Substitutions in a minibinder against C-factor

Target, C-factor from Leotiomyceta (possibly a single domain of the protein): MRMALTVPGVLHTEKSPSQIDAEKALHSFRVNTLGPLLLLKHLAPFLPTRSSGPASHVSSSSDGCLPPHAVYAMMAARVGSISDNRLGGWYSYRASKAGVFQLAKTLDAYLQASSGERAMAVALHPGTVRTDFTRAFWDGGRREMLEPDDAAAKLLKVLCDLDVAEGRGRCWDWRGEEVVP

Starting binder, 68 residues: MLSSAELFRRNRRALARFLDMSRSRSISENVYRFYVLIADDEDGLFRLYSFDINLRTDEVEVREVEPR

In silico complex, binder last:
Amino acid sequence: MRMALTVPGVLHTEKSPSQIDAEKALHSFRVNTLGPLLLLKHLAPFLPTRSSGPASHVSSSSDGCLPPHAVYAMMAARVGSISDNRLGGWYSYRASKAGVFQLAKTLDAYLQASSGERAMAVALHPGTVRTDFTRAFWDGGRREMLEPDDAAAKLLKVLCDLDVAEGRGRCWDWRGEEVVP
Amino acid sequence: MLSSAELFRRNRRALARFLDMSRSRSISENVYRFYVLIADDEDGLFRLYSFDINLRTDEVEVREVEPR
Repeated sequence: MRMALTVPGVLHTEKSPSQIDAEKALHSFRVNTLGPLLLLKHLAPFLPTRSSGPASHVSSSSDGCLPPHAVYAMMAARVGSISDNRLGGWYSYRASKAGVFQLAKTLDAYLQASSGERAMAVALHPGTVRTDFTRAFWDGGRREMLEPDDAAAKLLKVLCDLDVAEGRGRCWDWRGEEVVP
Repeated sequence: MLSSAELFRRNRRALARFLDMSRSRSISENVYRFYVLIADDEDGLFRLYSFDINLRTDEVEVREVEPR
């Protein structure tokens, strides 16, 4: 397995504590945090290890975009960053996506031991993408929205360009900039 | 010899479907469907998979999702 991108999440909005609904919050944690955790349990055995031999060989390096190492990428969100949280709100979404930062870091600590430079784990922030899911935000209330093709191209370029030593265990946005935990 | 741009063009449909975050959902009380995009070999093609995971038992069913 040379590259995996796991799990889009769900968003339930909560502008104040009184809007927190236990069933919606539980659903957010199940989809956004527990799902990625169980996926990494089932997918990590397919990542190359120090003993699996070189990933040898031929990434078709002349077309040249799959990195020589495996990349396991989990979909986080900027709102899951504690250091970036200035606006508050969205209690369950922020908490559930903060968990993904830890999953990426914790899996990568394991991969540093088991795989060395042959595999890394990262988190990704894809931005706000114009899909049917985000239709409520299309009116320009946000600073910037991405067309799906543009977001996909940018995320793929980030994953291809990341250096293992500098990129591993961190969250990266569609511009290639780190989202600090 | 093409860059990440050609890799993107080869995989545009799979990548676009993956970015539709509304597709991950509960399909029964304990079973949740998650989507994973995987490039597994040298052809540079991403394939979209669904993982149906029973969150109580951890049983998993995996299916490749057709692009269309």

The site was largely hydrophobic. The binder's first helix lay against the target helix bearing Ala152 and Leu156, and its second strand paired with the target's N-terminal strand. The binder's sheet also covered the target helix running from His27 to Leu43. All structures were models, and any rise, fall or lack of change in binding was computed rather than measured. Below, residues belong to the binder unless assigned to the target.

1. The substitution p.Phe8Trp, in the first helix, was predicted to be helpful. Phe8 had rested on target Asp149, Ala152 and Ala153, whereas Trp8 lay against target Cys65, Leu156 and Lys157. Nearby, Leu15 replaced Leu7 against target Leu156, and Arg12 gained a hydrogen bond to the backbone of target Asp149. The broad indole may have suited the leucine and the lysine's aliphatic stem, though the surrounding shifts could also have contributed. This variant became the best design so far.

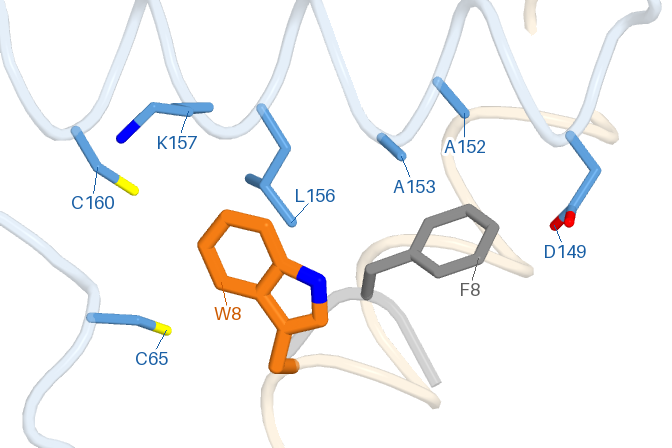
Position 8 in p.Phe8Trp, with the old side chain gray, the new one orange and target residues, including Cys65, Leu156 and Lys157, blue. The close-ups each come from a single predicted structure, whose polar contacts are dashed; only those that persist from model to model count as bonds in the text.

2. In the third strand, p.Phe51Tyr was predicted to be harmless. Either ring packed against target Leu39 and Leu43, and the added hydroxyl found no hydrogen-bond partner on the target. Ring packing seemed to be what these leucines accommodated, and Phe51 stayed.

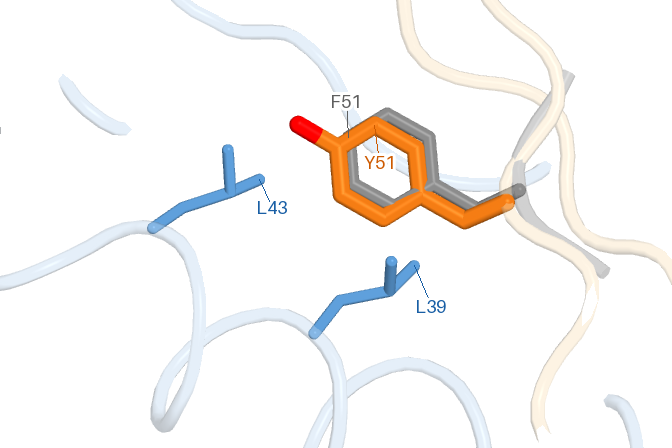
The p.Phe51Tyr substitution beside target Leu39 and Leu43.

3. Together, p.Leu19Phe, p.Phe34His and p.Gly44Val gave a predicted loss and were dropped. In the helix, Phe19 kept target Ala151 and Leu155 but traded Ala152 for Met75, Pro126 and Val129. In the second strand, His34 kept target Gly35 and Leu39 but lost Val7 and Val31. Val44 settled against target Leu66, which glycine had only grazed. A smaller, more polar ring among aliphatic residues was a plausible cause, as was crowding at position 19, but neither was tested alone.

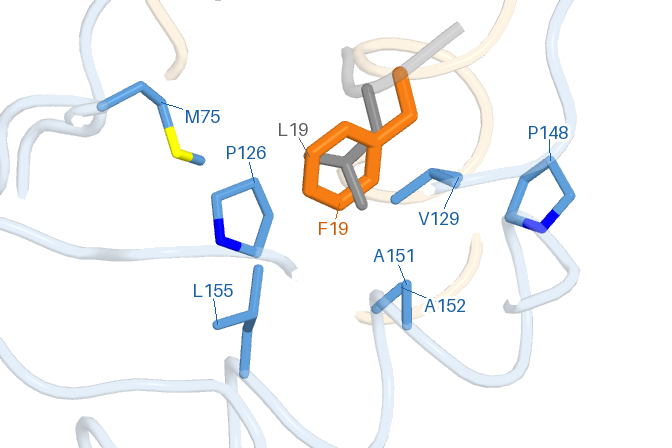
The p.Leu19Phe substitution among target Met75, Pro126, Val129, Ala151 and Leu155.

4. The variant with p.Leu15Tyr, p.Ser24Glu and p.Val60Ile was expected to bind about as well as the best design so far. Tyr15 preserved the leucine's contacts with target Ala152, Leu155 and Leu156 and added Leu5. In the loop, Glu24 leaned on target Val31, while Ile60 met target His42 as valine had. The larger side chains apparently fitted without net benefit, and none was retained.

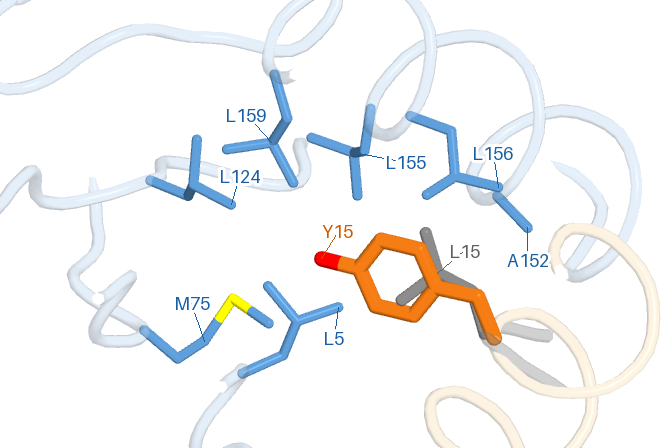
The p.Leu15Tyr substitution near target Leu5, Ala152, Leu155 and Leu156.

5. On its own, p.Arg12Lys was predicted to be harmless. Arg12 had formed a salt bridge with target Asp149 and a hydrogen bond to its backbone. Lys12 made neither and simply lay against target Ala152 and Ala153. Those polar links therefore seemed dispensable, perhaps because water competes well for surface charges. Arginine remained.

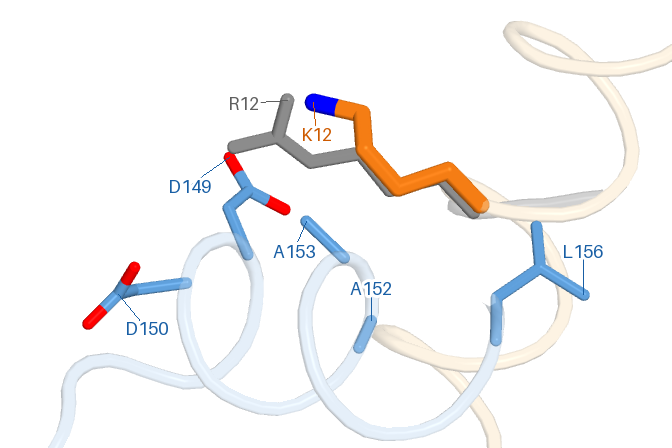
The p.Arg12Lys substitution near target Asp149, Ala152 and Ala153.

6. Combining p.Arg12Glu, p.Phe18Leu and p.Ile38Leu brought no predicted gain or loss. Glu12 left target Asp149 and kept only Ala153. Leu18 touched target Leu5 and Val7, giving up the ring's contacts with Thr6, Pro8 and Met75. In the second strand, Leu38 met target Ala4 and Leu43 instead of Met1. Tolerance of the charge reversal again suggested that the salt bridge mattered little. The variant was set aside.

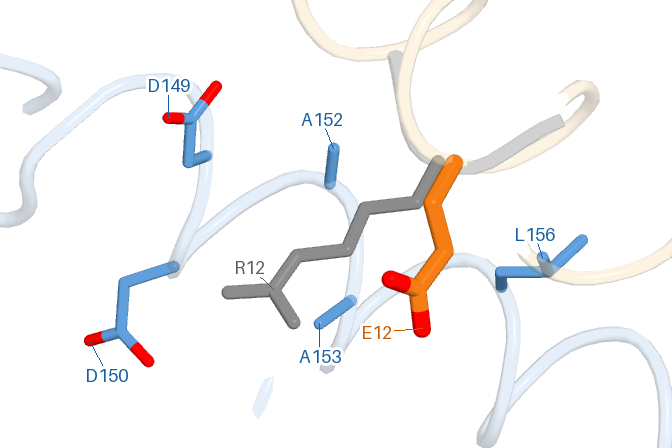
The p.Arg12Glu substitution near target Asp149 and Ala153.

7. The set p.Trp8Ser, p.Tyr32Asp and p.Asp41Gln was expected to leave affinity about unchanged and was not kept. Ser8 scarcely reached the surface that tryptophan had covered. Asp32 lost the tyrosine's contact with target Val31 but formed a salt bridge with target Arg30. In a loop, Gln41 rested on target Arg2 without the aspartate's hydrogen bonds to the backbone of target Met1 and Arg2. The new salt bridge may have offset these losses, but the contacts did not clearly explain why tryptophan could be spared here.

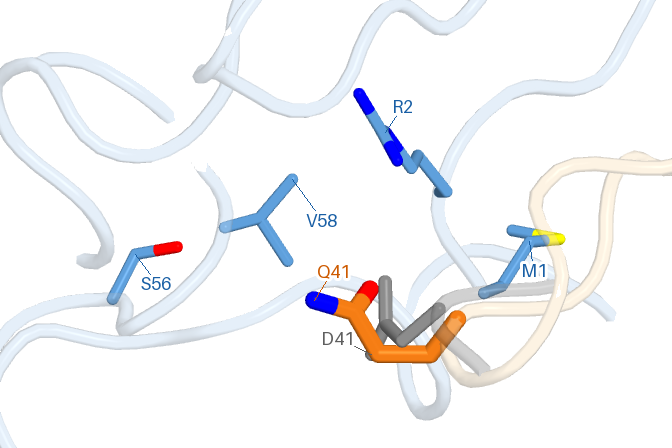
The p.Asp41Gln substitution beside target Met1 and Arg2.

8. A variant carrying p.Leu7Met, p.Arg12Tyr and p.Val60Ala was predicted to be neither stronger nor weaker. Met7 reached target Gly64, where leucine had only brushed Asp63. Tyr12 exchanged the polar links to target Asp149 for packing on target Ala152 and Ala153, and even the small Ala60 still touched target His42. These positions appeared permissive, and the best design so far stood.

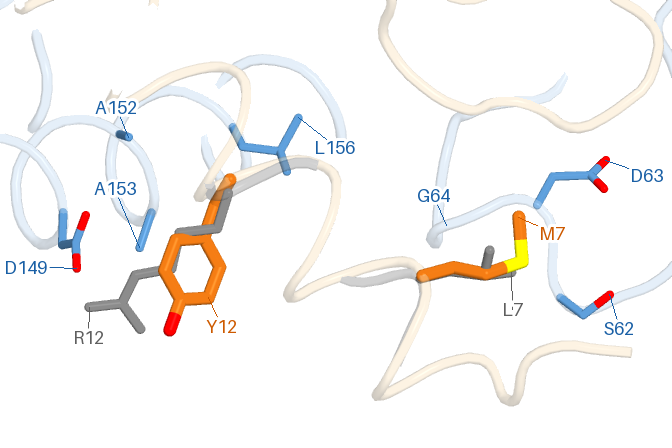
The p.Arg12Tyr and p.Leu7Met substitutions, with target Gly64, Asp149, Ala152 and Ala153.

9. The substitutions p.Ala16Ser, p.Ser24Gln and p.Glu42Gln were together predicted to be harmless. Ala16 had touched target Pro148, whereas Ser16 hydrogen-bonded to the backbone of target Asp149. Gln24 only skimmed target Val10, and position 42 made no lasting contact in either form. The new bond may merely have replaced one to water. None of these was carried forward.

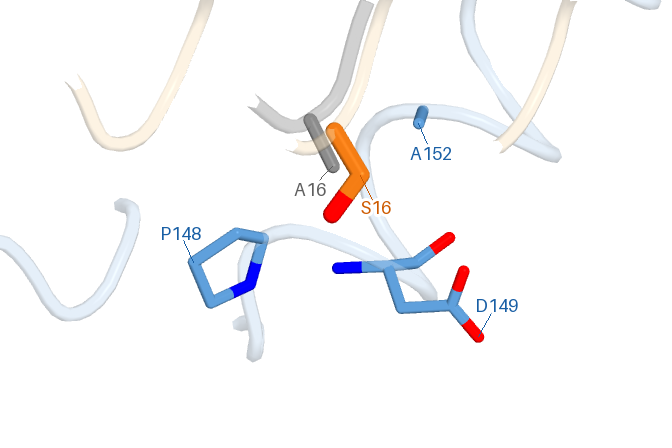
The p.Ala16Ser substitution beside target Pro148 and Asp149.

10. With p.Leu7Phe, p.Phe18Tyr and p.Asp58Ala, expected affinity stayed about level. Phe7 came to rest on target Asp63. Tyr18 kept target Leu5 and Pro8 and hydrogen-bonded to the backbone of Val7, but lost Thr6 and Met75. In the fourth strand, Ala58 touched target Lys41 without the aspartate's salt bridge to it or its hydrogen bond to target His42. Either the changes cancelled or each mattered little, and they were not adopted.

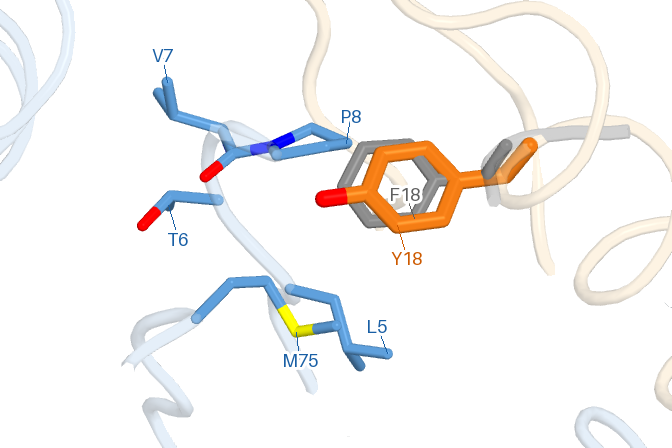
The p.Phe18Tyr substitution along target Leu5, Thr6, Val7 and Pro8, with Met75 nearby.

11. The combination of p.Ala16Ser, p.Phe46Asp and p.Ile53Ala was expected to reduce affinity and was discarded. Ser16 made the same hydrogen bond as in variant 9, where it had been tolerated, so suspicion fell on the third strand. Phe46 had covered target Met3, Leu5 and Leu156, and Ile53 had covered target Leu38 and Leu39. Neither replacement held a stable contact. Stripping hydrophobic cover from these patches probably caused the loss, though the share of each position was unresolved.

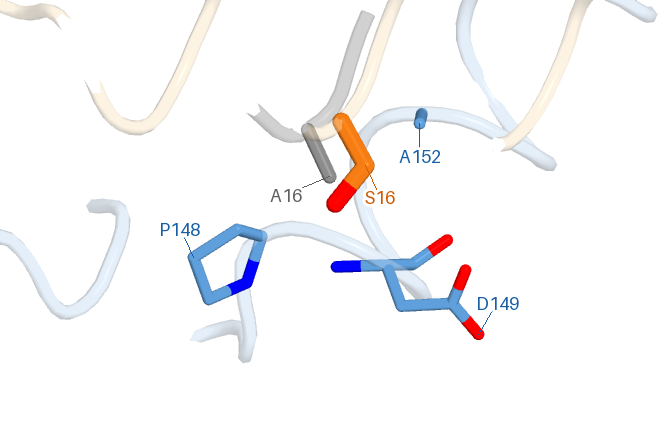
The p.Ala16Ser substitution with target Pro148, Asp149 and Ala152.

12. The variant with p.Arg23Glu, p.Ser24Val and p.Phe34Tyr was expected to be a stronger binder. Val24 packed against target Val7, Gly9 and Val31, which serine had at most brushed. Tyr34 kept the ring's contacts with target Val7, Val31, Gly35 and Leu39 and added a hydrogen bond to the backbone of Val31. Glu23 made only glancing contacts, where arginine had made no steady ones. A nonpolar loop residue and a satisfied hydroxyl plausibly complemented this valine-lined patch, although no substitution was isolated. All three were carried forward in the new best design so far.

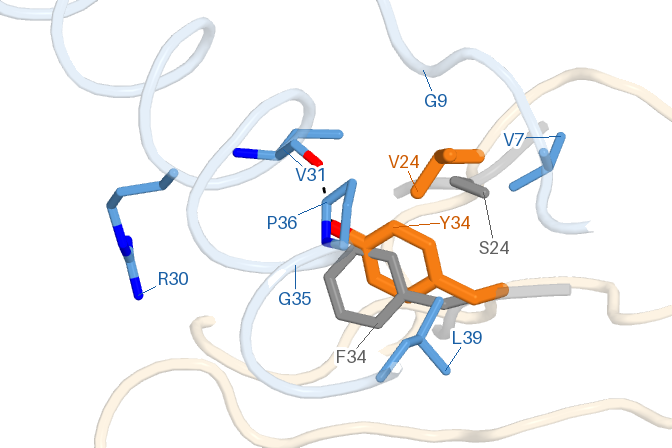
The p.Phe34Tyr and p.Ser24Val substitutions among target Val7, Gly9, Val31, Gly35 and Leu39.

13. Jointly, p.Ser4Pro, p.Leu15Met and p.Gly44Leu were predicted to be harmless. Pro4, lacking a hydroxyl, lost the serine's hydrogen bond to target Asp63. Met15 kept target Ala152 but traded Leu155 and Leu156 for Leu5. Leu44 leaned on target Arg2, with which Asp41 now formed a salt bridge. Contacts seemed to have been redistributed rather than improved, and the variant was not kept.

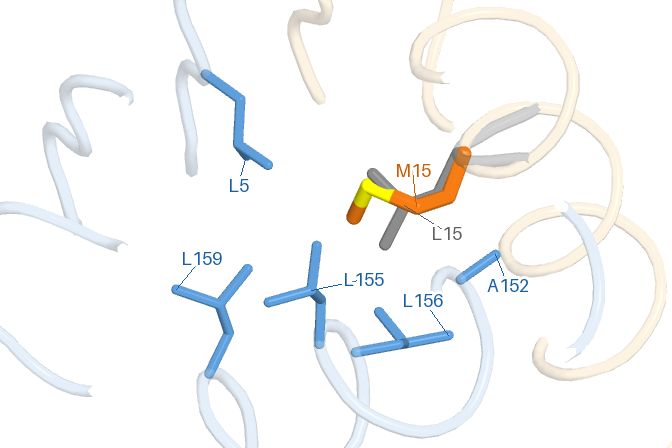
The p.Leu15Met substitution near target Leu5, Ala152, Leu155 and Leu156.

14. The single substitution p.Ile53Leu gave no predicted change in affinity. Leu53 touched target Gly35 and Leu38 as well as the Leu39 that isoleucine had met, while Val36 lost its own contact with target Leu39. Either branched aliphatic side chain seemed adequate for this hydrophobic helix face, and Ile53 stayed.

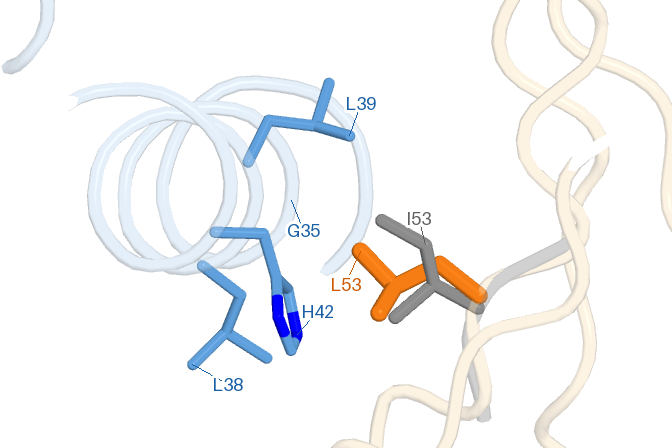
The p.Ile53Leu substitution against target Gly35, Leu38 and Leu39.

15. The group p.Tyr35Ala, p.Asp58Ala and p.Val60Leu was predicted to be harmless. Tyr35 had hardly engaged the target, and Ala35 paired with target Val7 through the backbone, which needs no large side chain. Ala58 again lacked the salt bridge to target Lys41, but touched target Leu38 and made a backbone hydrogen bond to target His42. Leu60 rested on that histidine as valine had. The charge at position 58 thus appeared optional. None of these was retained.

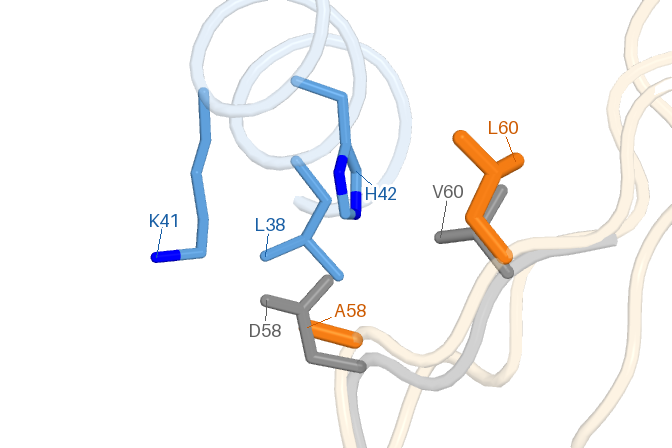
The p.Asp58Ala and p.Val60Leu substitutions beside target Leu38, Lys41 and His42.

16. In the second strand, p.Tyr32Phe was expected to preserve affinity. Phe32 packed on target His27 and Val31 as tyrosine had, but could not hydrogen-bond to the histidine. That bond evidently added little in the model, and Tyr32 remained.

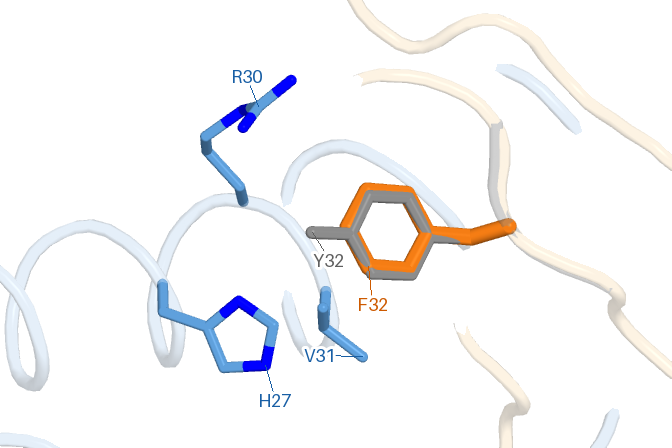
The p.Tyr32Phe substitution near target His27, Arg30 and Val31.

The best design overall was variant 12, which differed from the start by p.Phe8Trp, p.Arg23Glu, p.Ser24Val and p.Phe34Tyr. It was expected to be a much stronger binder than the starting design, and its interface was modelled with confidence.

Final sequence: MLSSAELWRRNRRALARFLDMSEVRSISENVYRYYVLIADDEDGLFRLYSFDINLRTDEVEVREVEPR

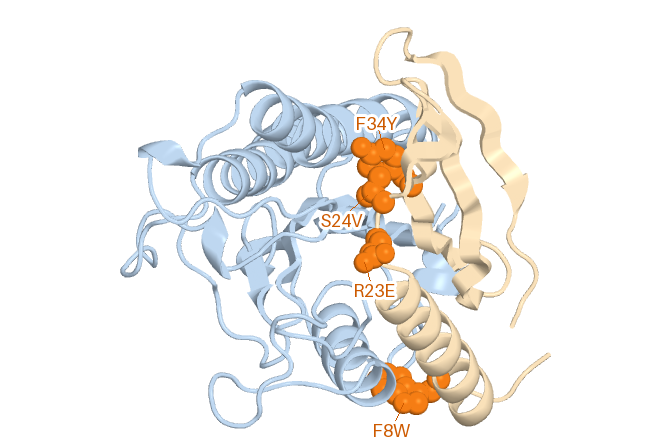
The whole final complex, with the target pale blue, the binder pale orange and the side chains that differ from the start as orange spheres.

For this target, the predictions favored broad hydrophobic cover around a backbone pairing in which Leu37 and Ala39 joined the target's N-terminal strand. In the helix, they favored tryptophan over phenylalanine at position 8, by target Leu156 and Lys157, although serine was tolerated there in one combination. Sizeable, mostly nonpolar side chains suited positions 15 and 18, and leucine remained the safer choice at 19. Around target Val7 and Val31, the favored arrangement was Val24 with Tyr34, introduced alongside Glu23. In the third strand, the models supported Phe46 over target Met3 and Leu5, an aromatic ring at 51 on target Leu39 and Leu43, and isoleucine or leucine at 53.

Positions 7, 12, 32, 58 and 60 accepted varied side chains, and the salt bridges to target Asp149 and Lys41 could be given up with little predicted cost. The changes to avoid were those that thinned the hydrophobic cover or made it polar: Asp46 with Ala53, and His34 in the company of Phe19 and Val44. Each of these warnings rested on a combined variant rather than a single substitution.